Antibody Fv variants against the periplasmic mercury ion-binding protein

The binder covered a surface of the periplasmic mercury ion-binding protein of Pseudomonadota made up of one side of a helix, short stretches of strand and the loops beside them. All structures and effects described here were obtained by computation, not by experiment.

Target sequence: MRKLLIAALAALPLAALAATPKTVTLEVQNMTCKLCPITVKKSLEKVPGVNAVEVDFDKKTATVTYDPDKAQPEALTEATTNAGYPSAVQK

Starting Fv: VH: QVQLVQSGAEVKKPGASVKVSCKAFGYTFTKHFMHWVRQAPGQGLEWVGWINPRNGITRYAQKFQGRVTMTRDTSISTAYMELSRLRSDDTAVYYCARLVVERGFALDSWGQGTMVTVSS VL: DIQMTQSPSSVSASVGDRVTIACQASQYINNWLNWYQQRPGKAPQLLIYKASTLQSGVPSRFSGSGSGTDFTLTINSLQPEDFATYYCQQSYSTHTTFGGGTKLEIK

Structure prediction before any mutation:
Amino acid sequence: MRKLLIAALAALPLAALAATPKTVTLEVQNMTCKLCPITVKKSLEKVPGVNAVEVDFDKKTATVTYDPDKAQPEALTEATTNAGYPSAVQK
Amino acid sequence: QVQLVQSGAEVKKPGASVKVSCKAFGYTFTKHFMHWVRQAPGQGLEWVGWINPRNGITRYAQKFQGRVTMTRDTSISTAYMELSRLRSDDTAVYYCARLVVERGFALDSWGQGTMVTVSS
Amino acid sequence: DIQMTQSPSSVSASVGDRVTIACQASQYINNWLNWYQQRPGKAPQLLIYKASTLQSGVPSRFSGSGSGTDFTLTINSLQPEDFATYYCQQSYSTHTTFGGGTKLEIK
Repeated sequence: MRKLLIAALAALPLAALAATPKTVTLEVQNMTCKLCPITVKKSLEKVPGVNAVEVDFDKKTATVTYDPDKAQPEALTEATTNAGYPSAVQK
Repeated sequence: QVQLVQSGAEVKKPGASVKVSCKAFGYTFTKHFMHWVRQAPGQGLEWVGWINPRNGITRYAQKFQGRVTMTRDTSISTAYMELSRLRSDDTAVYYCARLVVERGFALDSWGQGTMVTVSS
Repeated sequence: DIQMTQSPSSVSASVGDRVTIACQASQYINNWLNWYQQRPGKAPQLLIYKASTLQSGVPSRFSGSGSGTDFTLTINSLQPEDFATYYCQQSYSTHTTFGGGTKLEIK
């Protein structure tokens, strides 16, 4: 009886404490220079809730891992767009 | 429904300036770049530049740099293109067109065009 | 700037014909190529985006293909309203550029 109660309590806090991160890939216009990925990455990293950014220069994409309670895809595309790199969520 | 409505035709003398307006309807004006494209009579499409209406940042084609100024007034959802030191080869129809990033970064909506005629 | 070369500059065809129009980019642009139709006296209209995706309301007789540097617009079974000028446009850069146009004329 005591071992079952401890196991049940331990499982519940882990599920309740963490937001599940989301990942989105953006198609990014205007990445035409070798240093452009740096600017795109930095613009995304400034958005509150962004955890990781991976820019693929050859595919012209940015893959963003973020906390959905703090950021939405619209804030991500807005950040790159205001930095001079219009972007859209890839289907 | 998206609509771009431009100001009327202009006749100008060489050396003058022209300012064309483009009023946007049916969408959030600040969320889309506005491009300007011109077409001389019987000729193809020539890109002039763009403006980001949210922050006013612009980019111009090299041949227009120093002669074109693009501005906007977000309170009336209107973009402007001013071209100075006009010459006869600036005679063209000037279009505004909306950038849509989710549709291939294409220009999905165009104004009706503004004819600018430069003659002595 | 990325230069776009269209060919042919004009083509004569009959209603019911199949027509192809070529567009070549001066550098790699992936599939970031759009097509526009311009009827006489009218503003251009978006026809195809991302090389092959039809804009809403565009008839299925239009199709696009290609990637990299070489692209094609195909019109199957031409209709009277298809006699217009067609432009390709690269959207790889915000310094966008257009092809020189292809005028499709009735024979």

Binder residues carry the prefix H: or L: for the heavy or light chain, and target residues carry none. Numbering is sequential along each chain and follows no antibody scheme.

In the starting model, which served as the first lead, H:F33, H:L99, H:F105 and L:T94 surrounded the target's P86. CDR-H2 met the helix at E78 and N82, while the light chain covered E27 to N30 and reached K60.

Variant 1. Applied to the starting design, R to D at position H:54, K to H at L:50 and S to L at L:91 were predicted to disfavor binding strongly. H:R54 and L:K50 had formed salt bridges with E78 and E27, and L:S91 a backbone hydrogen bond to Q29. The variant could not be placed reliably, but removing positive charge opposite these glutamates, and adding an acid, plausibly hurt.

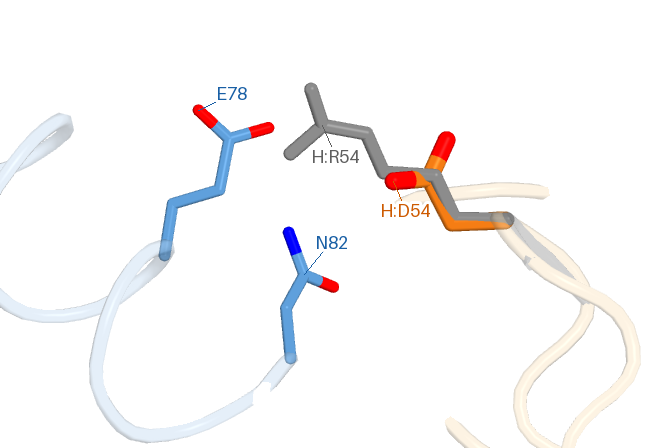
R to D at H:54 near E78 and N82, laid onto the earlier pose, with the old side chain gray, the new one orange and target residues blue. The close-ups each come from a single predicted structure, whose polar contacts are dashed; the text counts only contacts that most of the models share.

Variant 2. Introduced into the current lead, F to Y at position H:33 and N to Y at L:30 produced a large loss in predicted binding. H:F33 had rested against T81 and P86, while L:N30 only grazed K59. No dependable pose emerged. Burying a hydroxyl at H:33 may have been costly, or the larger residue at L:30 may not have fitted.

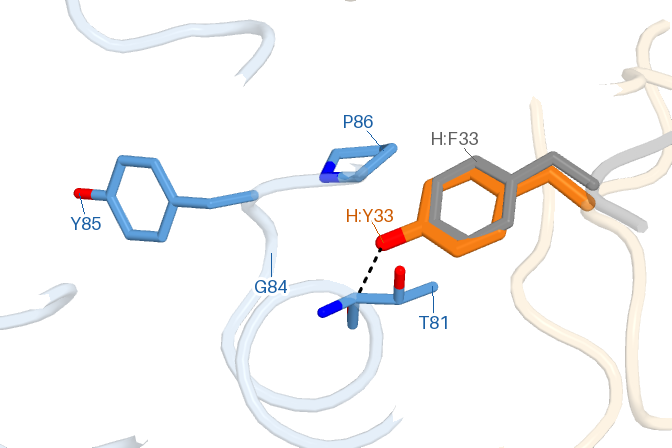
F to Y at H:33, with T81, G84, Y85 and P86.

Variant 3. F to P at position H:33, S to M at L:91 and S to R at L:93 were tried; binding dropped sharply, per model. The swaps removed the ring beside P86 and enlarged the serines that had hydrogen-bonded to Q29 and N30. Lost packing and crowding were both possible, though the new arrangement was uncertain.

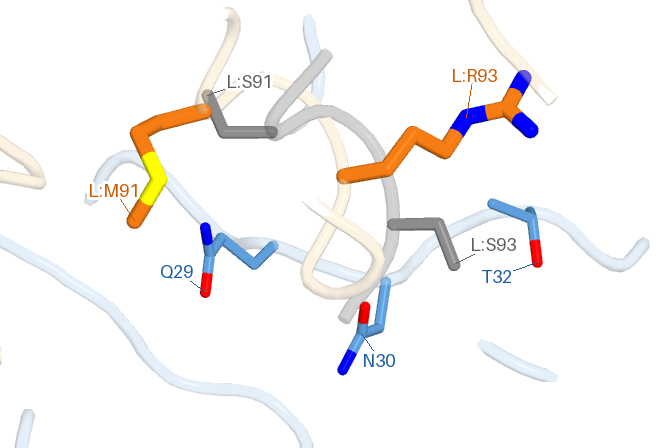
S to R at L:93 and S to M at L:91, with Q29, N30 and T32.

Variant 4. Applied to the current lead, N to T at position H:55 was about neutral for predicted binding. Both small polar side chains merely brushed N82, which suggested that little depended on the difference. The swap was not kept.

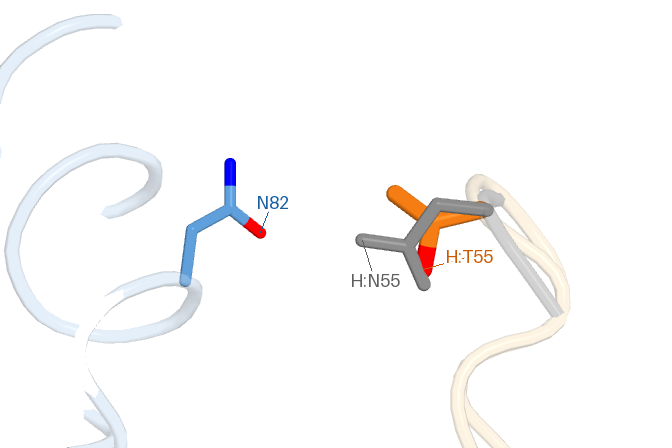
N to T at H:55 beside N82, with the old binder laid onto the new pose.

Variant 5. Introducing F to V at position H:105 and S to N at L:93 produced a loss in computed binding. H:F105 had lain across E27, Q29, P86 and S87, and L:S93 had hydrogen-bonded to N30. Valine was probably too short to span that patch, but the pose was unresolved and the other swap may have contributed.

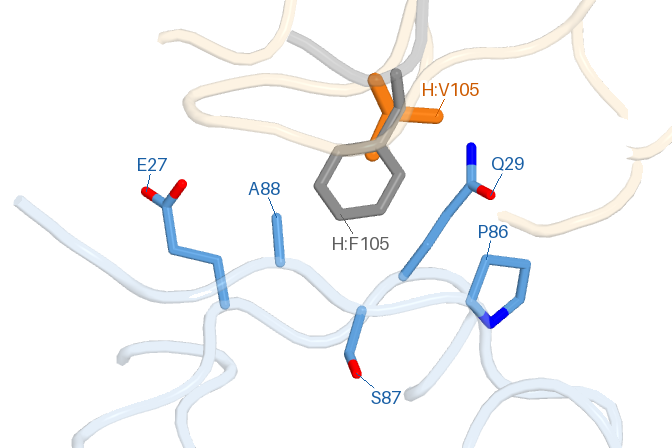
F to V at H:105, laid onto the earlier pose, with E27, Q29, P86, S87 and A88.

Variant 6. With F to H at position H:33 and R to N at H:54, modelled binding fell steeply. The old residues had supplied packing against T81 and P86 and a salt bridge to E78. The new contacts could not be established, although the more polar histidine may have been a poorer partner for the proline ring.

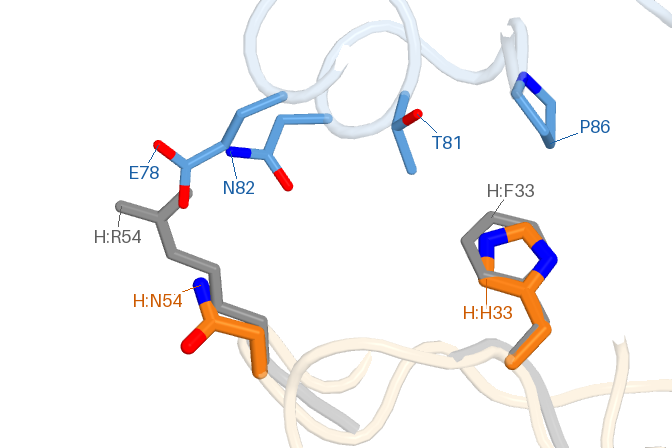
R to N at H:54 and F to H at H:33, laid onto the earlier pose, with E78, T81, N82 and P86.

Variant 7. Applied together, V to F at position H:101 and E to L at H:102 strongly disfavored predicted binding. H:V101 had sat against the strand at S87 and A88, and H:E102 had only skimmed A88. No clear pose resulted, perhaps because a phenyl ring needed more room than the strand allowed.

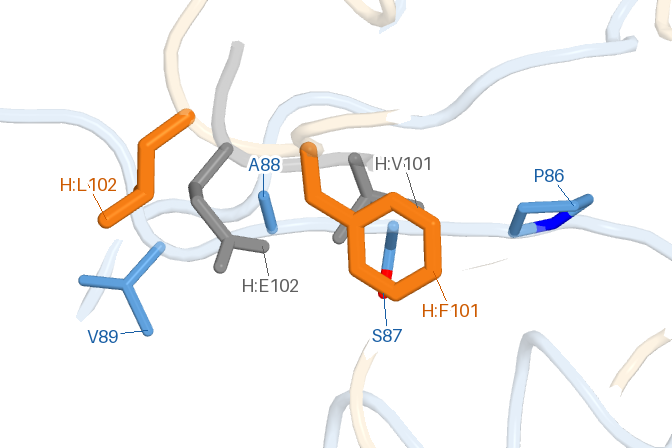
V to F at H:101 and E to L at H:102, with P86, S87, A88 and V89.

Variant 8. Introduced into the current lead, R to K at position H:54, L to W at H:99 and S to T at L:91 produced a large predicted loss in binding. The original residues had contacted E78, P86 and Q29, respectively. Tryptophan was the least conservative swap and may have crowded P86, but without a trustworthy pose the others could not be cleared.

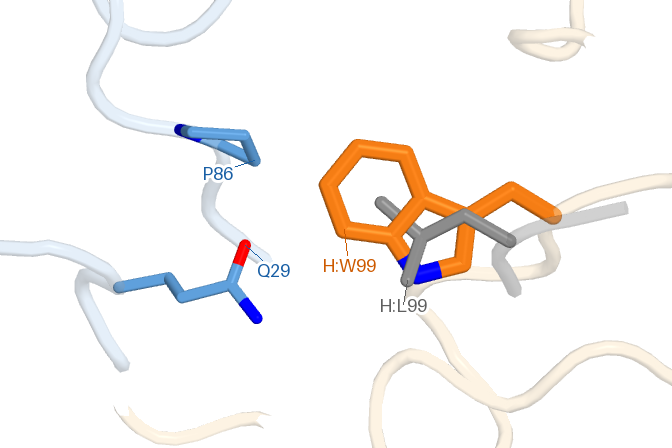
L to W at H:99, with Q29 and P86.

Variant 9. K to D at position L:50, S to Q at L:93 and T to S at L:94 were tried; computed binding dropped far below that of the current lead. The variant's placement was uncertain. Aspartate would be expected to repel E27, the lysine's former partner, and the other swaps may have disturbed the hydrogen bonds to N30 and the threonine's fit against Q29 and P86.

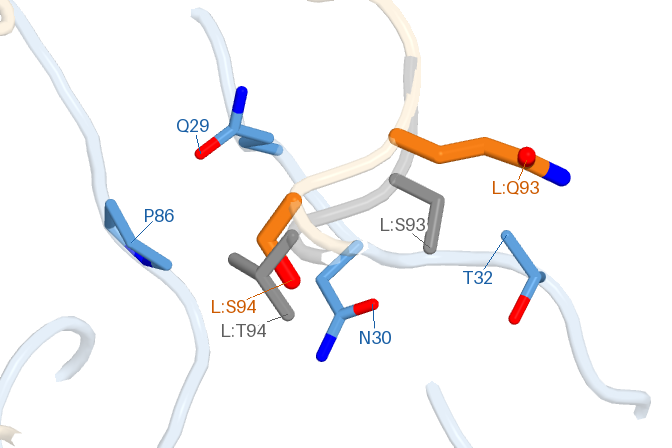
T to S at L:94 and S to Q at L:93, with Q29, N30, T32 and P86.

Variant 10. Applied to the current lead, F to W at position H:33 and R to Y at H:54 were predicted to favor binding strongly. H:W33 kept the contacts with T81 and P86 and extended to G84, where the absence of a side chain probably left room for a broad, flat ring. H:Y54 lay against N82, and although the arginine's salt bridge was gone, H:K31 now paired with E78. Neither swap could be credited separately, and both were carried forward.

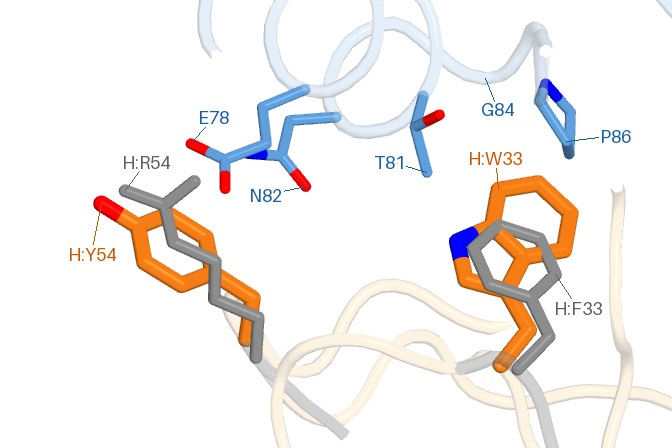
F to W at H:33 and R to Y at H:54, with E78, T81, N82, G84 and P86.

Variant 11. Introduced into this new lead, K to R at position H:31, L to P at H:99 and T to I at L:94 produced a large loss in modelled binding. No reliable pose was found. Arginine kept the charge that had paired with E78, so likelier causes were proline distorting CDR-H3 near P86 or isoleucine lacking a hydroxyl for N30.

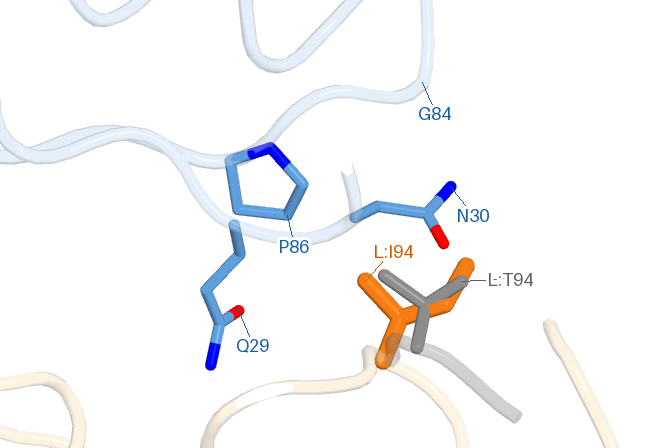
T to I at L:94, with Q29, N30, G84 and P86.

Variant 12. W to N at position H:33 and L to W at H:99 were tried; binding fell heavily, per model. Both original residues had pressed against P86. The new geometry was unclear, but the result suggested that a tryptophan at H:99 could not stand in for the one at H:33.

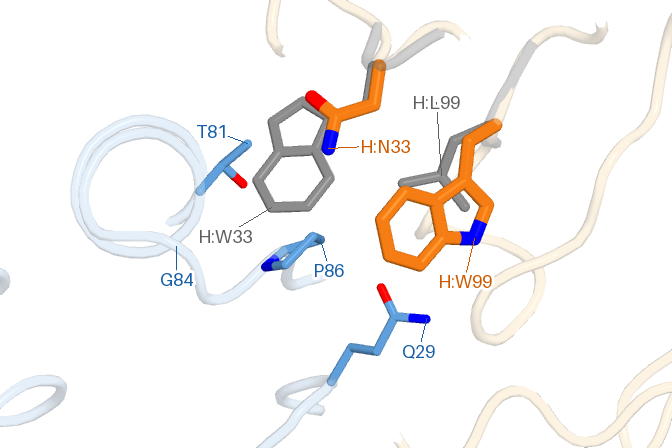
W to N at H:33 and L to W at H:99, laid onto the earlier pose, with Q29, T81, G84 and P86.

Variant 13. Applied to the current lead, W to N at position H:33 and F to V at H:105 strongly disfavored computed binding. These swaps replaced aromatic rings flanking P86 with much smaller groups. That probably stripped away much of the central packing, though the model offered no firm pose to confirm it.

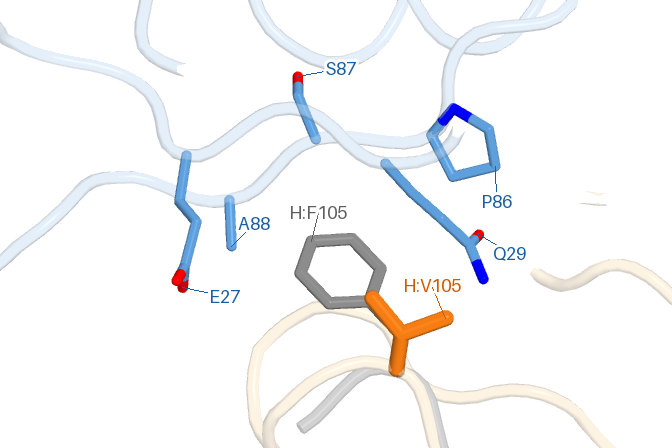
F to V at H:105, overlaid on the earlier pose, with E27, Q29, P86, S87 and A88.

Variant 14. Introducing M to I at position H:34, I to N at H:57 and V to S at H:100 produced a gain in predicted binding. None of the old residues had touched the target consistently, and afterward only H:N57 made light contact, with N82. The contacts did not explain the gain, which may have come from a change in loop shape. All three swaps joined the current lead.

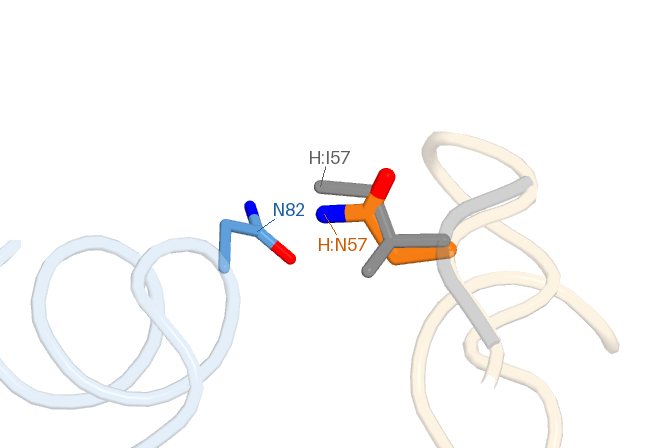
I to N at H:57, with N82.

Variant 15. With N to G at position H:52 and S to R at L:93, binding dropped sharply in the model. H:N52 had hydrogen-bonded to N82, and L:S93 to N30. The pose was indeterminate, but glycine had no side chain to offer N82, and arginine may have been too long for the space beside N30.

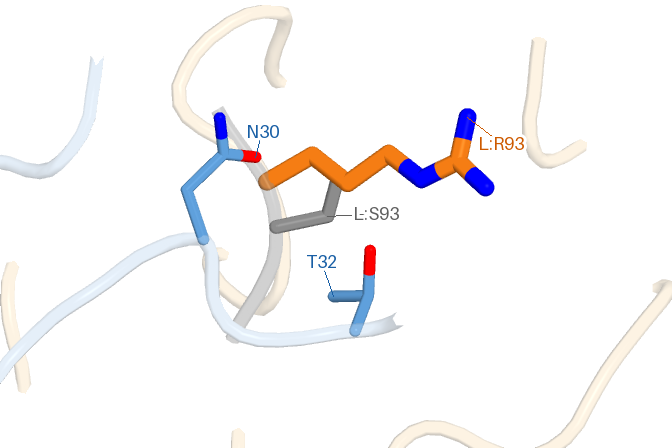
S to R at L:93, with N30 and T32.

Variant 16. Applied alone to the current lead, W to L at position H:33 was predicted to disfavor binding strongly. Leucine still met P86 but lost the packing against T81 and G84. Hydrophobic character alone therefore seemed insufficient, and the shape and reach of the indole ring probably mattered.

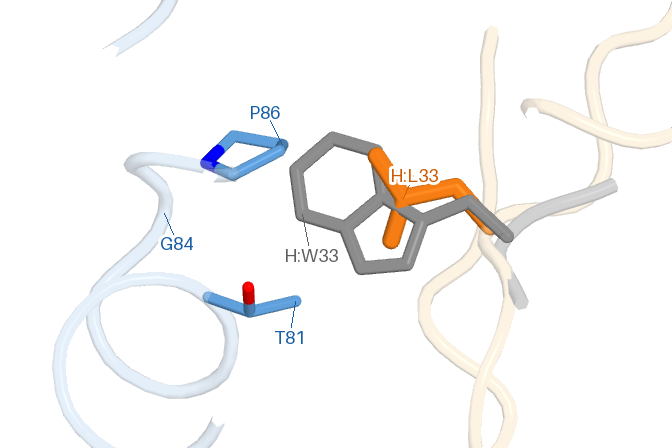
W to L at H:33, with T81, G84 and P86.

Variant 17. Introduced into the current lead, W to L at position H:33, Y to Q at H:54 and Y to D at L:92 produced a loss in predicted binding. H:L33 only grazed T81 and P86, as H:Q54 did N82. L:D92 kept the backbone hydrogen bond with N30, but traded the tyrosine's packing against T32 and K60, and its hydrogen bond to K60, for a salt bridge to that lysine. Elsewhere, H:F105 shifted from E27 to V28, H:V101 left P86 and L:W32 left V28. The loss was milder than with H:L33 alone, so the other swaps may have partly compensated.

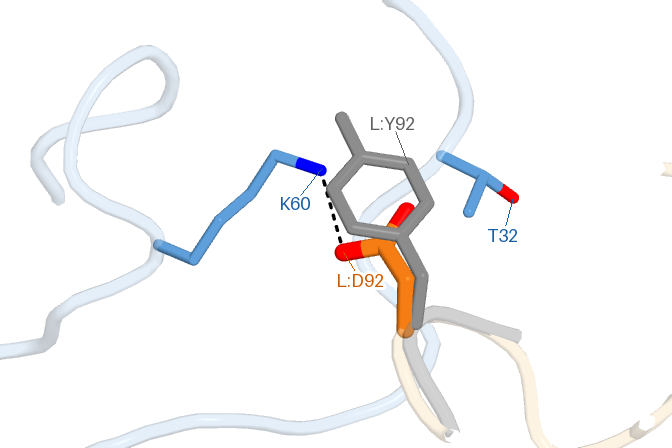
Y to D at L:92, with T32 and K60.

Variant 18. Y to L at position L:92 was tried; binding rose, per model. Leucine retained the backbone hydrogen bond with N30 and the packing against T32 and K60, while giving up the hydrogen bond to K60. That bond was apparently dispensable, and a compact aliphatic group may have better suited the threonine methyl and the lysine's hydrocarbon stem. The swap was kept.

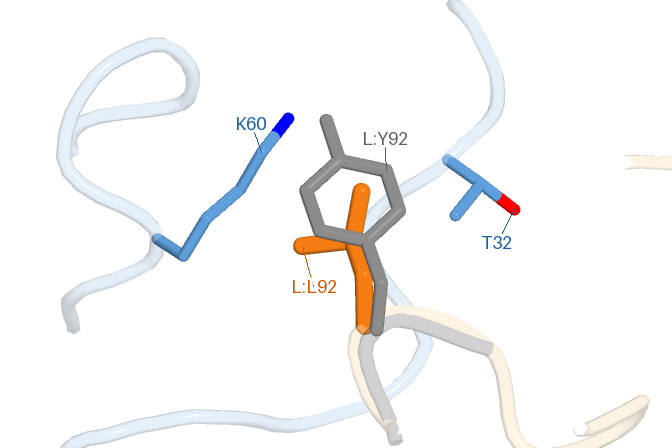
Y to L at L:92, with T32 and K60.

Variant 18 was the best design overall, with a confidently modelled interface and far better predicted binding than the start. It carried H:W33 and H:Y54 from variant 10, H:I34, H:N57 and H:S100 from variant 14, and its own L:L92.

Final Fv: VH: QVQLVQSGAEVKKPGASVKVSCKAFGYTFTKHWIHWVRQAPGQGLEWVGWINPYNGNTRYAQKFQGRVTMTRDTSISTAYMELSRLRSDDTAVYYCARLSVERGFALDSWGQGTMVTVSS VL: DIQMTQSPSSVSASVGDRVTIACQASQYINNWLNWYQQRPGKAPQLLIYKASTLQSGVPSRFSGSGSGTDFTLTINSLQPEDFATYYCQQSLSTHTTFGGGTKLEIK

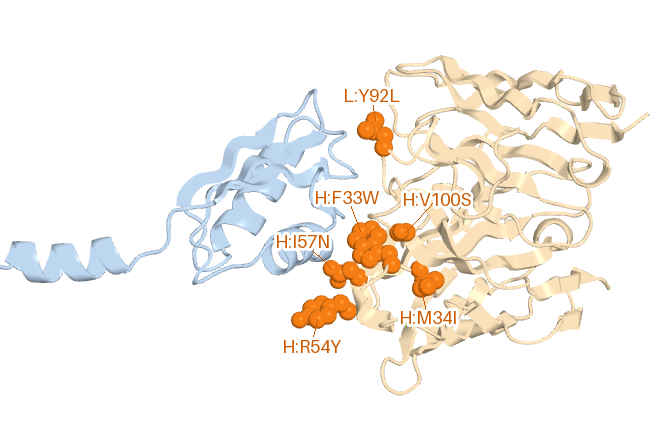
The whole final complex, with the target pale blue, the binder pale orange and side chains that differ from the start as orange spheres.

The predictions favored a closely fitted nonpolar surround for P86. Tryptophan at H:33, covering T81 and G84 as well, had the most direct support. The best design also kept an aromatic ring at H:105 and modest aliphatic side chains at H:99 and H:101, although these were only ever changed alongside other positions.

Around that center, the favored design set H:K31 and L:K50 opposite E78 and E27. It met N82 with hydrogen bonds from H:N52 and H:N55 and with the ring of H:Y54, and laid L:W32 along E27 to Q29. The small polar L:S91 and L:T94 hydrogen-bonded to Q29 and N30, and leucine was preferred to tyrosine at L:92, beside T32 and K60.

The predictions argued most clearly against shrinking H:W33. More tentatively, because the swaps came in combinations, they argued against shrinking H:F105, adding bulk at H:99, H:101, L:91 or L:93, removing hydrogen-bonding side chains at H:52 or L:94, and placing acids opposite E27 or E78.